Antibody substitutions at the surface of a Micromonospora SH3 domain-containing protein

The surface covered by this antibody Fv is a patch of strands and neighbouring loops on an SH3 domain-containing protein from Micromonospora. It combines valines, aromatic rings and glycines with acidic and basic side chains.

Target sequence: MLSLTAAPAHASWHAANVGGSGVNVRDCYHPTNPPWPGTSCRLQATLAPGTAVHVVCQYVGELVNGDTIWDYIVYPGGEGYAADYYLDTHTTWYRMPWVDECDY

Starting design: VH: EVQLEESGPELVRPGTSVKISCKASGYIDPFDWIGWVKQRPGHGFEWIGDINLFFGFTTNNEKFRGKAILTADTSSSTAYMQLSSLTSEDSAVYFCARRLRGTGEYAYWGQGTSVTVSS VL: DIVLTQAAFSNPVTLGASASISCRSSKSLVDSDGSPYFYWYLQKPGQSPQLLIYQVSNRASGAPDRFSGSGSGTDFTLRISRVEAEDVGVYYCAQVYNSTYTFGGGTKLEIK

Predicted starting complex, target first:
Amino acid sequence: MLSLTAAPAHASWHAANVGGSGVNVRDCYHPTNPPWPGTSCRLQATLAPGTAVHVVCQYVGELVNGDTIWDYIVYPGGEGYAADYYLDTHTTWYRMPWVDECDY
Amino acid sequence: EVQLEESGPELVRPGTSVKISCKASGYIDPFDWIGWVKQRPGHGFEWIGDINLFFGFTTNNEKFRGKAILTADTSSSTAYMQLSSLTSEDSAVYFCARRLRGTGEYAYWGQGTSVTVSS
Amino acid sequence: DIVLTQAAFSNPVTLGASASISCRSSKSLVDSDGSPYFYWYLQKPGQSPQLLIYQVSNRASGAPDRFSGSGSGTDFTLRISRVEAEDVGVYYCAQVYNSTYTFGGGTKLEIK
Repeated sequence: MLSLTAAPAHASWHAANVGGSGVNVRDCYHPTNPPWPGTSCRLQATLAPGTAVHVVCQYVGELVNGDTIWDYIVYPGGEGYAADYYLDTHTTWYRMPWVDECDY
Repeated sequence: EVQLEESGPELVRPGTSVKISCKASGYIDPFDWIGWVKQRPGHGFEWIGDINLFFGFTTNNEKFRGKAILTADTSSSTAYMQLSSLTSEDSAVYFCARRLRGTGEYAYWGQGTSVTVSS
Repeated sequence: DIVLTQAAFSNPVTLGASASISCRSSKSLVDSDGSPYFYWYLQKPGQSPQLLIYQVSNRASGAPDRFSGSGSGTDFTLRISRVEAEDVGVYYCAQVYNSTYTFGGGTKLEIK
């Protein structure tokens, strides 16, 4: 059990914005999902361009437009996986080293 | 193991406000949310909303707009719910609970805070 | 605006017998890509609720294996095999749709 007296101020996450195409937010915890995040995961929400999100962890998943990175995002109103291609993270095939790998 | 400790019972007058707290101890997953539910005899449970302790984001039940405001203090791992303009309809037990990532179940519950609104 | 309907009481059951608790949704909870977010909670007298079942049929950690959940669409069932005295309490179904959590009215299980 981790002892938590306060959340660290430098917790491994990255502030990003949804790009001009918007982004689908997906639940990939279904029993029949593949062993990686992808477009077959259940659609939870669609976020409009410019929506601010927090990328809290990343995982390698389905290739989307040349980008294999999927971001687990937390935002006002929800959370879920989104294809990194549609966010302004500027790291299209490479995990950000300051952001944890998701426990997938 | 996650434990949630709510503040003690409140006896308050109509038209006032009350703020109750839910302090989390043990491991806090920054992706998990703290939810608030209201329980009155004959009305079952009503979901009020969720708050992310790490970021302060909320998801709110529209039925409680103007009634309940959710806030958090990340440094103390404490969620707060303020109820305003109290009436007898607000007399209830209020539970906080930790909502888990992805599957959304409330896996851990506080002990409940009784709020009694009386003149 | 999904309403979950439960009968307020189950028939009293004999210790060791099976019990079933039903929950009906006002809308079908069919999802094209998986099981609905549907839960069962138990509130024993004087206690906080405890999670028994998540995603229709998955037992929560610590839930006895005599509890099972099933259902689809509008009809969901919690089944308790070999009812024990500690099972007395109120059973609530719950669901999430569009980030909105709703609960059934609760069904009280009594031992005769």

All structures and binding outcomes here come from computation, not experiment. Numbering is sequential along each chain. Binder residues are marked heavy or light, and unmarked residues belong to the target. Each trial is compared with the working design, the best so far.

1. Q: What does heavy W33F + light T100V do? A: Predicted binding is far weaker, and the starting design stays. Heavy W33 rests against G78 and hydrogen-bonds to E79, while light T100 has no steady contact. The variant cannot be placed reliably, but phenylalanine's lack of a hydrogen-bond donor is a plausible cause.

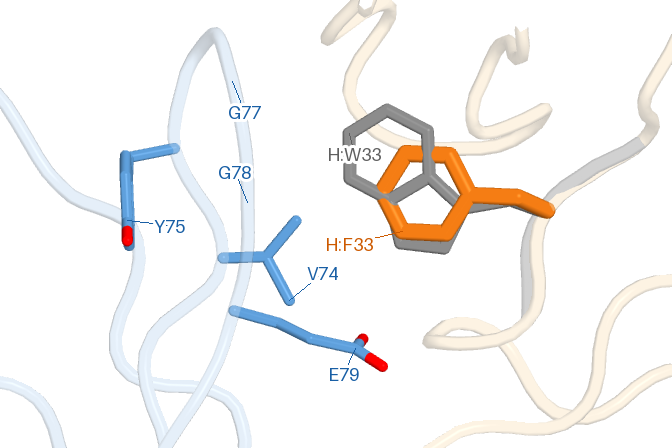
Heavy W33F is overlaid on the earlier pose near target G78 and E79, with the old side chain gray, the new one orange and target residues blue. These views use one predicted model apiece and draw its polar contacts as dashes; the text follows the consensus of the predictions, so the two can differ.

2. Q: How does heavy Y27S + heavy F54M + heavy F55L fare? A: It underperforms in silico and is dropped. Heavy Y27 has no steady contact, but both phenylalanines touch W13, and heavy F55 also covers H54, V56 and V74. Losing these rings may loosen hydrophobic packing, though the new pose is uncertain.

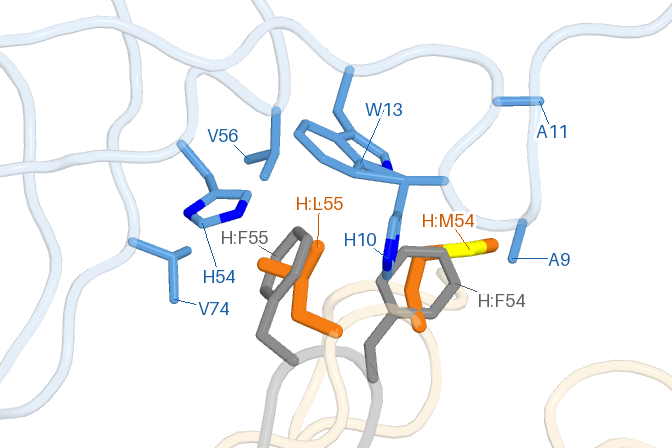
Heavy F55L and heavy F54M appear with target W13, H54, V56 and V74.

3. Q: What follows from heavy Y27F + light G34M? A: Predicted binding is about the same, so neither is kept. Heavy position 27 still lacks steady contact. Light M34 reaches C41 and R42, while light D31 loses its salt bridge to R42, so gain and loss may cancel.

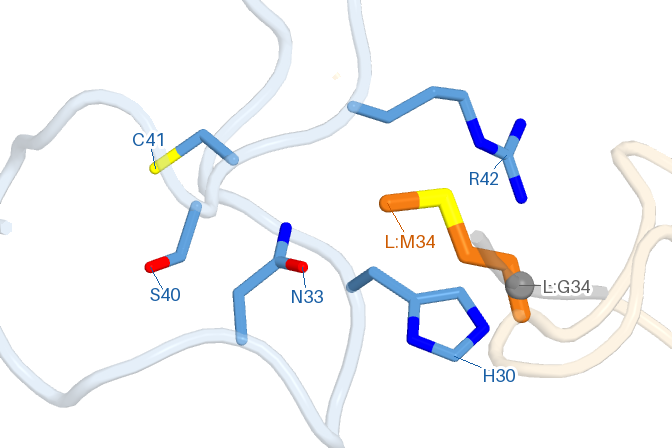
Light G34M appears with target S40, C41 and R42.

4. Q: How does heavy Y27N + heavy W33F compare? A: It is expected to reduce affinity greatly and is discarded. No reliable pose emerges. Heavy W33F is shared with trial 1, strengthening the inference that the indole's contacts with G78 and E79 matter.

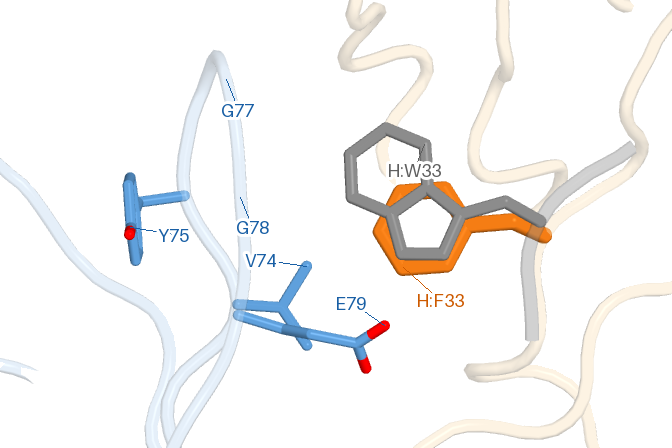
Heavy W33F is shown beside target V74, G78 and E79.

5. Q: What does heavy F54M + light D33N + light S99W do? A: Predicted binding is stronger, and this becomes the working design. Heavy M54 keeps the W13 contact. Light N33 trades a salt bridge to R42 and a hydrogen bond to the L43 backbone for one to the D27 backbone. Where light S99 grazed G77, tryptophan lies against G78 and E79. A broad ring plausibly suits the exposed backbone at a glycine, although its contribution is not isolated.

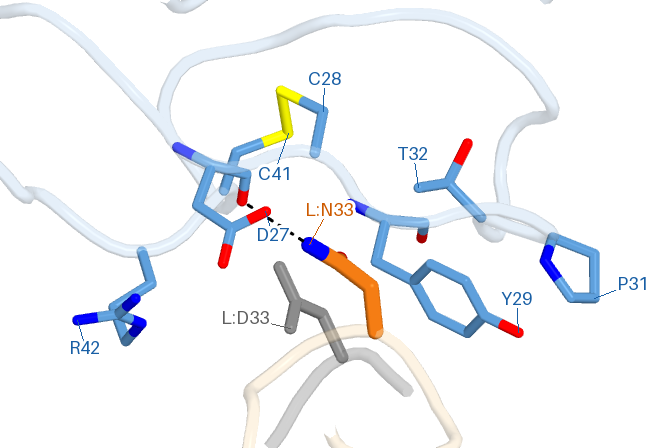
Light D33N appears near target D27 and R42, with the old binder overlaid on the new pose.

6. Q: What comes of heavy F55V + light S32Y? A: It is expected to hurt badly and is rejected. Light S32 only brushes D27 and R42, whereas heavy F55 spans W13, H54, V56 and V74. Valine may be too short to fill that space, but no dependable pose confirms this.

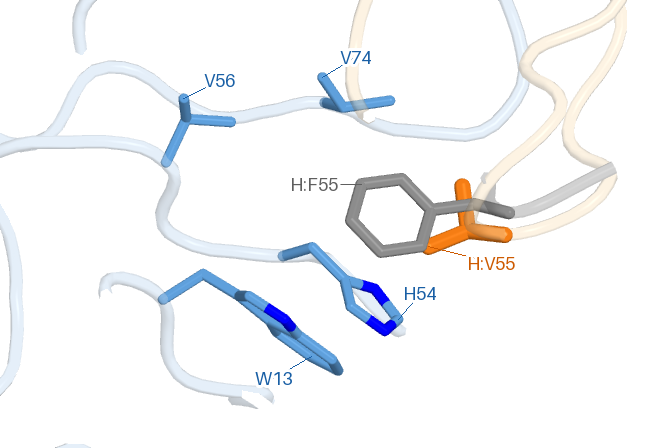
Heavy F55V is shown among target W13, H54, V56 and V74.

7. Q: How does heavy M54E + heavy F57G + light Y97Q fare? A: Predicted binding is much weaker, so the working design stands. Glycine removes the ring covering H54, V74, Y75 and P76, and glutamate brings charge beside W13. Either seems costlier than losing light Y97's faint R42 contact, though the pose is unresolved.

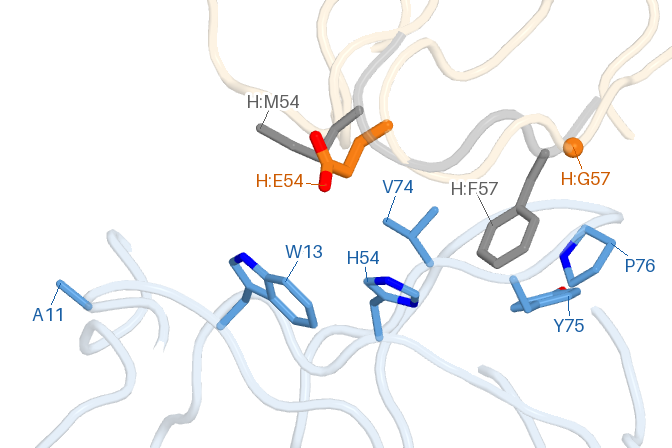
Heavy F57G and heavy M54E appear with target W13, H54, V74, Y75 and P76.

8. Q: What is the effect of light S32M + light N33L + light W99H? A: Computed affinity is essentially unchanged, and none is retained. Light M32 and light L33 merely skim the target, and the bond to the D27 backbone disappears. Light H99 still covers G78 and E79 and hydrogen-bonds to the E79 backbone, suggesting that another ring can serve here.

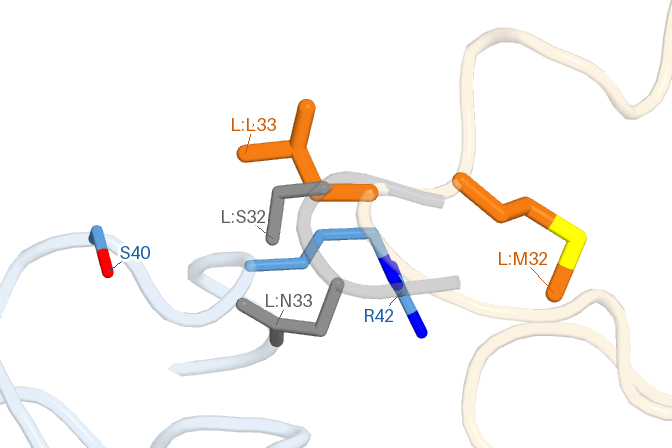
Light N33L and light S32M appear near target S40 and R42, with the old binder overlaid on the new pose.

9. Q: How does light N58D + light Y97E compare? A: It performs about equally in silico and is not adopted. Light D58 gains a faint contact with Y29, while light E97 loses one with R42. Heavy R99 adds a salt bridge to E79, but the extra contacts there bring no clear benefit.

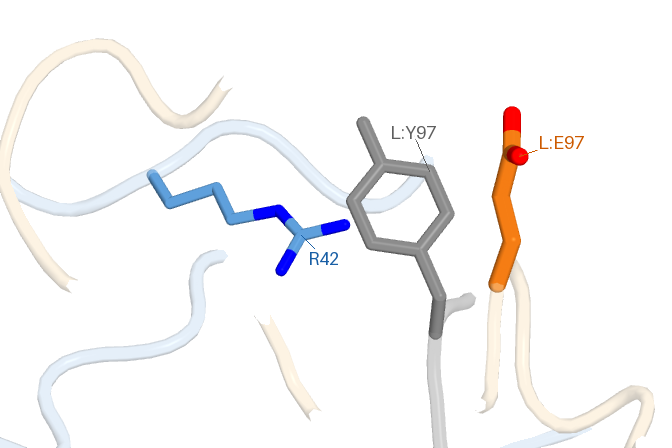
Light Y97E is shown with target R42.

10. Q: What happens with heavy W33Y + light W99T? A: The pair is expected to reduce affinity and is dropped. Heavy Y33 keeps the E79 hydrogen bond but loses packing against V74 and G78. Light T99 lets go of G78 and E79, and the pose shifts. Ring coverage of this strand seems to matter alongside hydrogen bonding.

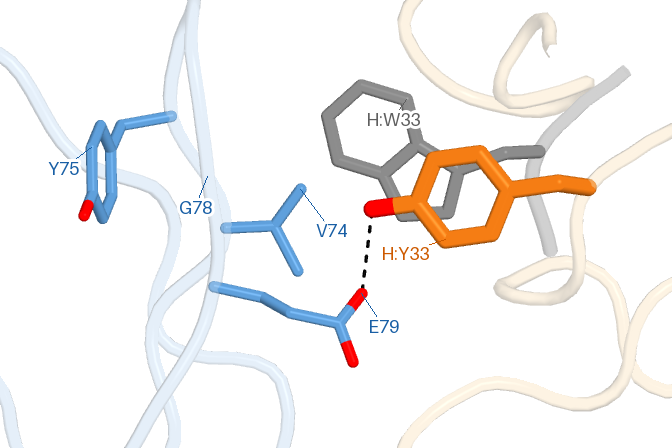
Heavy W33Y appears beside target V74, G78 and E79.

11. Q: What does heavy F55Y + light W99Y do? A: It underperforms severely in silico and is set aside. Both positions had packed against the target, and the variant has no trustworthy pose. The added hydroxyl at heavy position 55 may fit poorly among W13, V56 and V74, though replacing light W99 could also contribute.

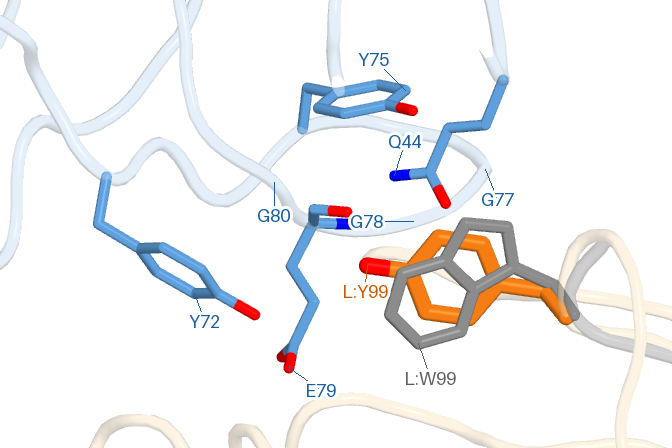
Light W99Y is overlaid on the earlier pose near target G77, G78 and E79.

12. Q: How does heavy Y27S + heavy P30I + heavy F55Y fare? A: Predicted binding is far weaker, and nothing carries forward. Heavy P30 touches A11 and may shape its loop. Without a reliable pose the cause stays open, but heavy F55Y, shared with trial 11, is a suspect.

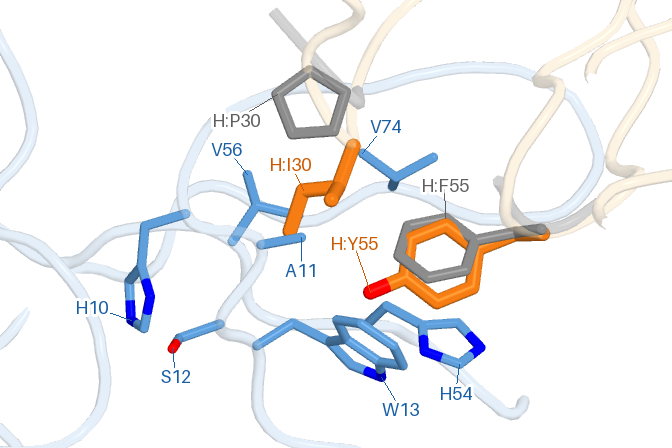
Heavy F55Y and heavy P30I are overlaid on the earlier pose near target A11, W13, H54 and V56.

13. Q: What follows from heavy F31I + heavy M54F + light N33D? A: It is expected to hurt greatly and is rejected. Heavy I31 holds V56 but loses A11 and W13, and heavy F54 only grazes W13. Light D33 touches P31 instead of bonding to the D27 backbone. Poorer coverage of W13 is one possible explanation.

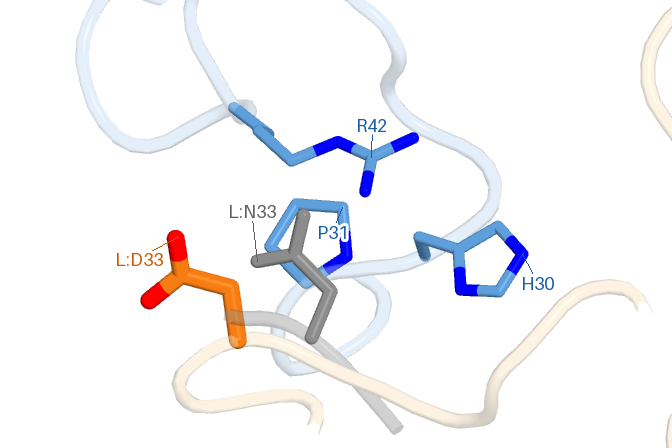
Light N33D appears near target H30, P31 and R42, with the old binder overlaid on the new pose.

14. Q: What comes of heavy W33H + light Y97Q? A: Predicted binding is much weaker, leaving the working design in place. Light Y97 scarcely reaches R42, so suspicion falls on heavy position 33. Histidine can donate a hydrogen bond but may be too small to cover V74 and G78 as well. Its placement is uncertain.

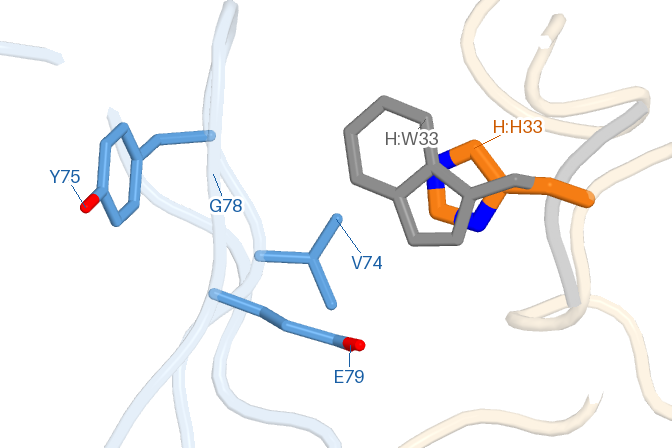
Heavy W33H is shown with target V74, G78 and E79.

15. Q: How does heavy F31L + heavy F57Y compare? A: It is expected to enhance affinity and becomes the working design. Heavy L31 keeps V56 and exchanges A11 and W13 for Y72. Heavy Y57 preserves the ring's packing, adds V53, and hydrogen-bonds to H54 and the A52 backbone. Heavy T59 also bonds to the G77 and G78 backbone. The tyrosine hydroxyl seems well matched to this strand, though neither substitution is tested alone.

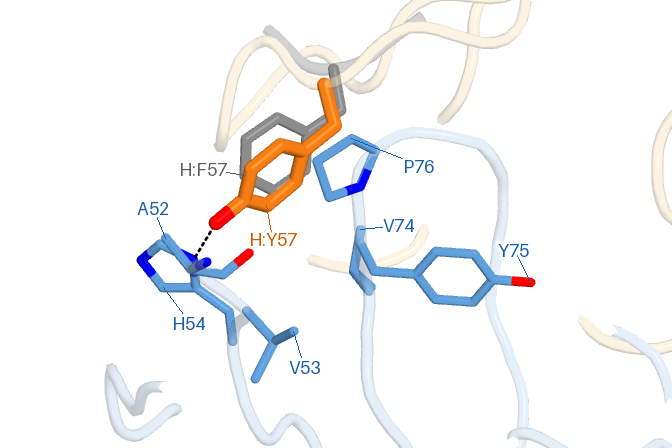
Heavy F57Y appears with target A52, V53, H54, V74, Y75 and P76.

16. Q: What does heavy L100Q + light N33G do? A: It outperforms the working design in silico and replaces it. Light N33 had only brushed Y29, P31 and R42, and neither new residue makes steady contact. The contacts do not explain the gain.

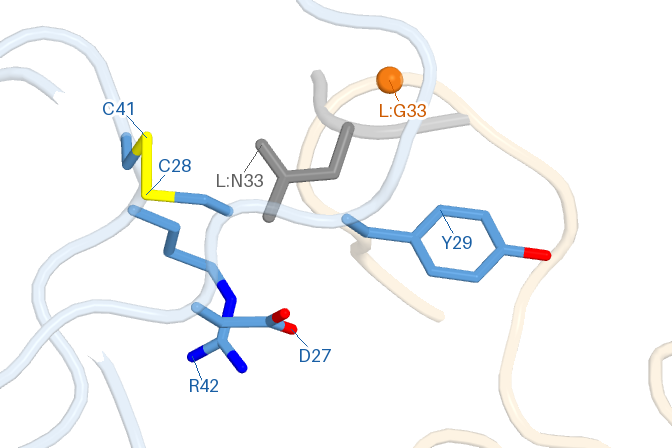
Light N33G is shown near target D27, Y29 and R42.

17. Q: What happens with heavy L31F + heavy N52F? A: Predicted binding is far weaker, and both are discarded. Heavy F31 trades Y72 for W13, while heavy position 52 still touches V74. The pose shifts, separating heavy W33 from G78 and breaking heavy Y57's bond to the A52 backbone. The added bulk may push the loops out of register.

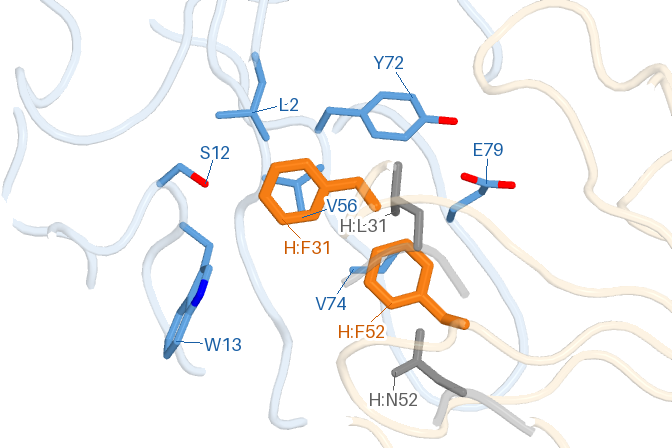
Heavy L31F and heavy N52F appear with target W13, V56, Y72 and V74.

18. Q: How does heavy L31F + light G33N fare? A: It is expected to reduce affinity sharply and is not kept. Heavy F31 retains V56 and Y72, and light N33 meets H30. Heavy Y57 again loses its A52 bond, hinting that leucine at heavy position 31 better accommodates that tyrosine, although the light substitution may share responsibility.

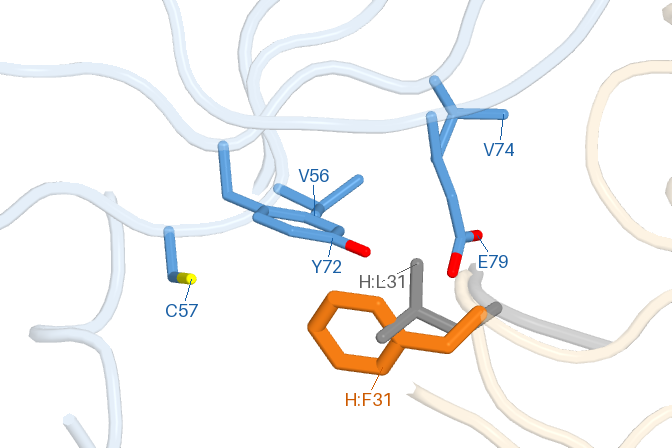
Heavy L31F is shown beside target V56, Y72 and V74.

The best design overall comes from trial 16, with far stronger predicted binding than the start and a confidently modelled interface. It carries heavy F31L + heavy F54M + heavy F57Y + heavy L100Q + light D33G + light S99W.

Final design: VH: EVQLEESGPELVRPGTSVKISCKASGYIDPLDWIGWVKQRPGHGFEWIGDINLMFGYTTNNEKFRGKAILTADTSSSTAYMQLSSLTSEDSAVYFCARRQRGTGEYAYWGQGTSVTVSS VL: DIVLTQAAFSNPVTLGASASISCRSSKSLVDSGGSPYFYWYLQKPGQSPQLLIYQVSNRASGAPDRFSGSGSGTDFTLRISRVEAEDVGVYYCAQVYNWTYTFGGGTKLEIK

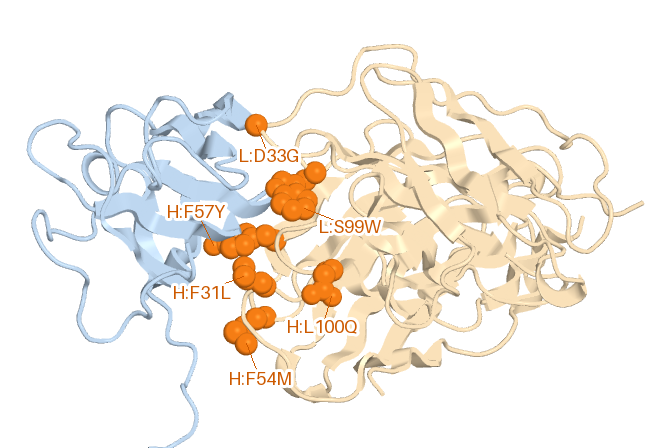
The final complex shows the target in pale blue and the binder in pale orange, with side chains that differ from the start as orange spheres.

What this target wants must be inferred from substitutions made in groups. The predictions favor broad rings with hydrogen-bond donors over G78 and E79: tryptophan at heavy position 33, and tryptophan or perhaps histidine at light position 99, with heavy R99 countering the charge of E79. Across W13, V56, Y72 and V74 they favor nonpolar side chains, namely heavy P30, heavy L31, heavy M54 and heavy F55. Heavy Y57 combines ring packing with hydrogen bonds along A52 to H54, while light Y37 and light N98 supply polar partners for D27, R42 and Q44.

The predictions favor leaving light position 33 as glycine, with no need for its original salt bridge. They argue against smaller rings at heavy position 33, an aliphatic or hydroxyl-bearing side chain at heavy position 55, loss of the ring at heavy position 57 and, once heavy Y57 is present, extra bulk at heavy positions 31 and 52.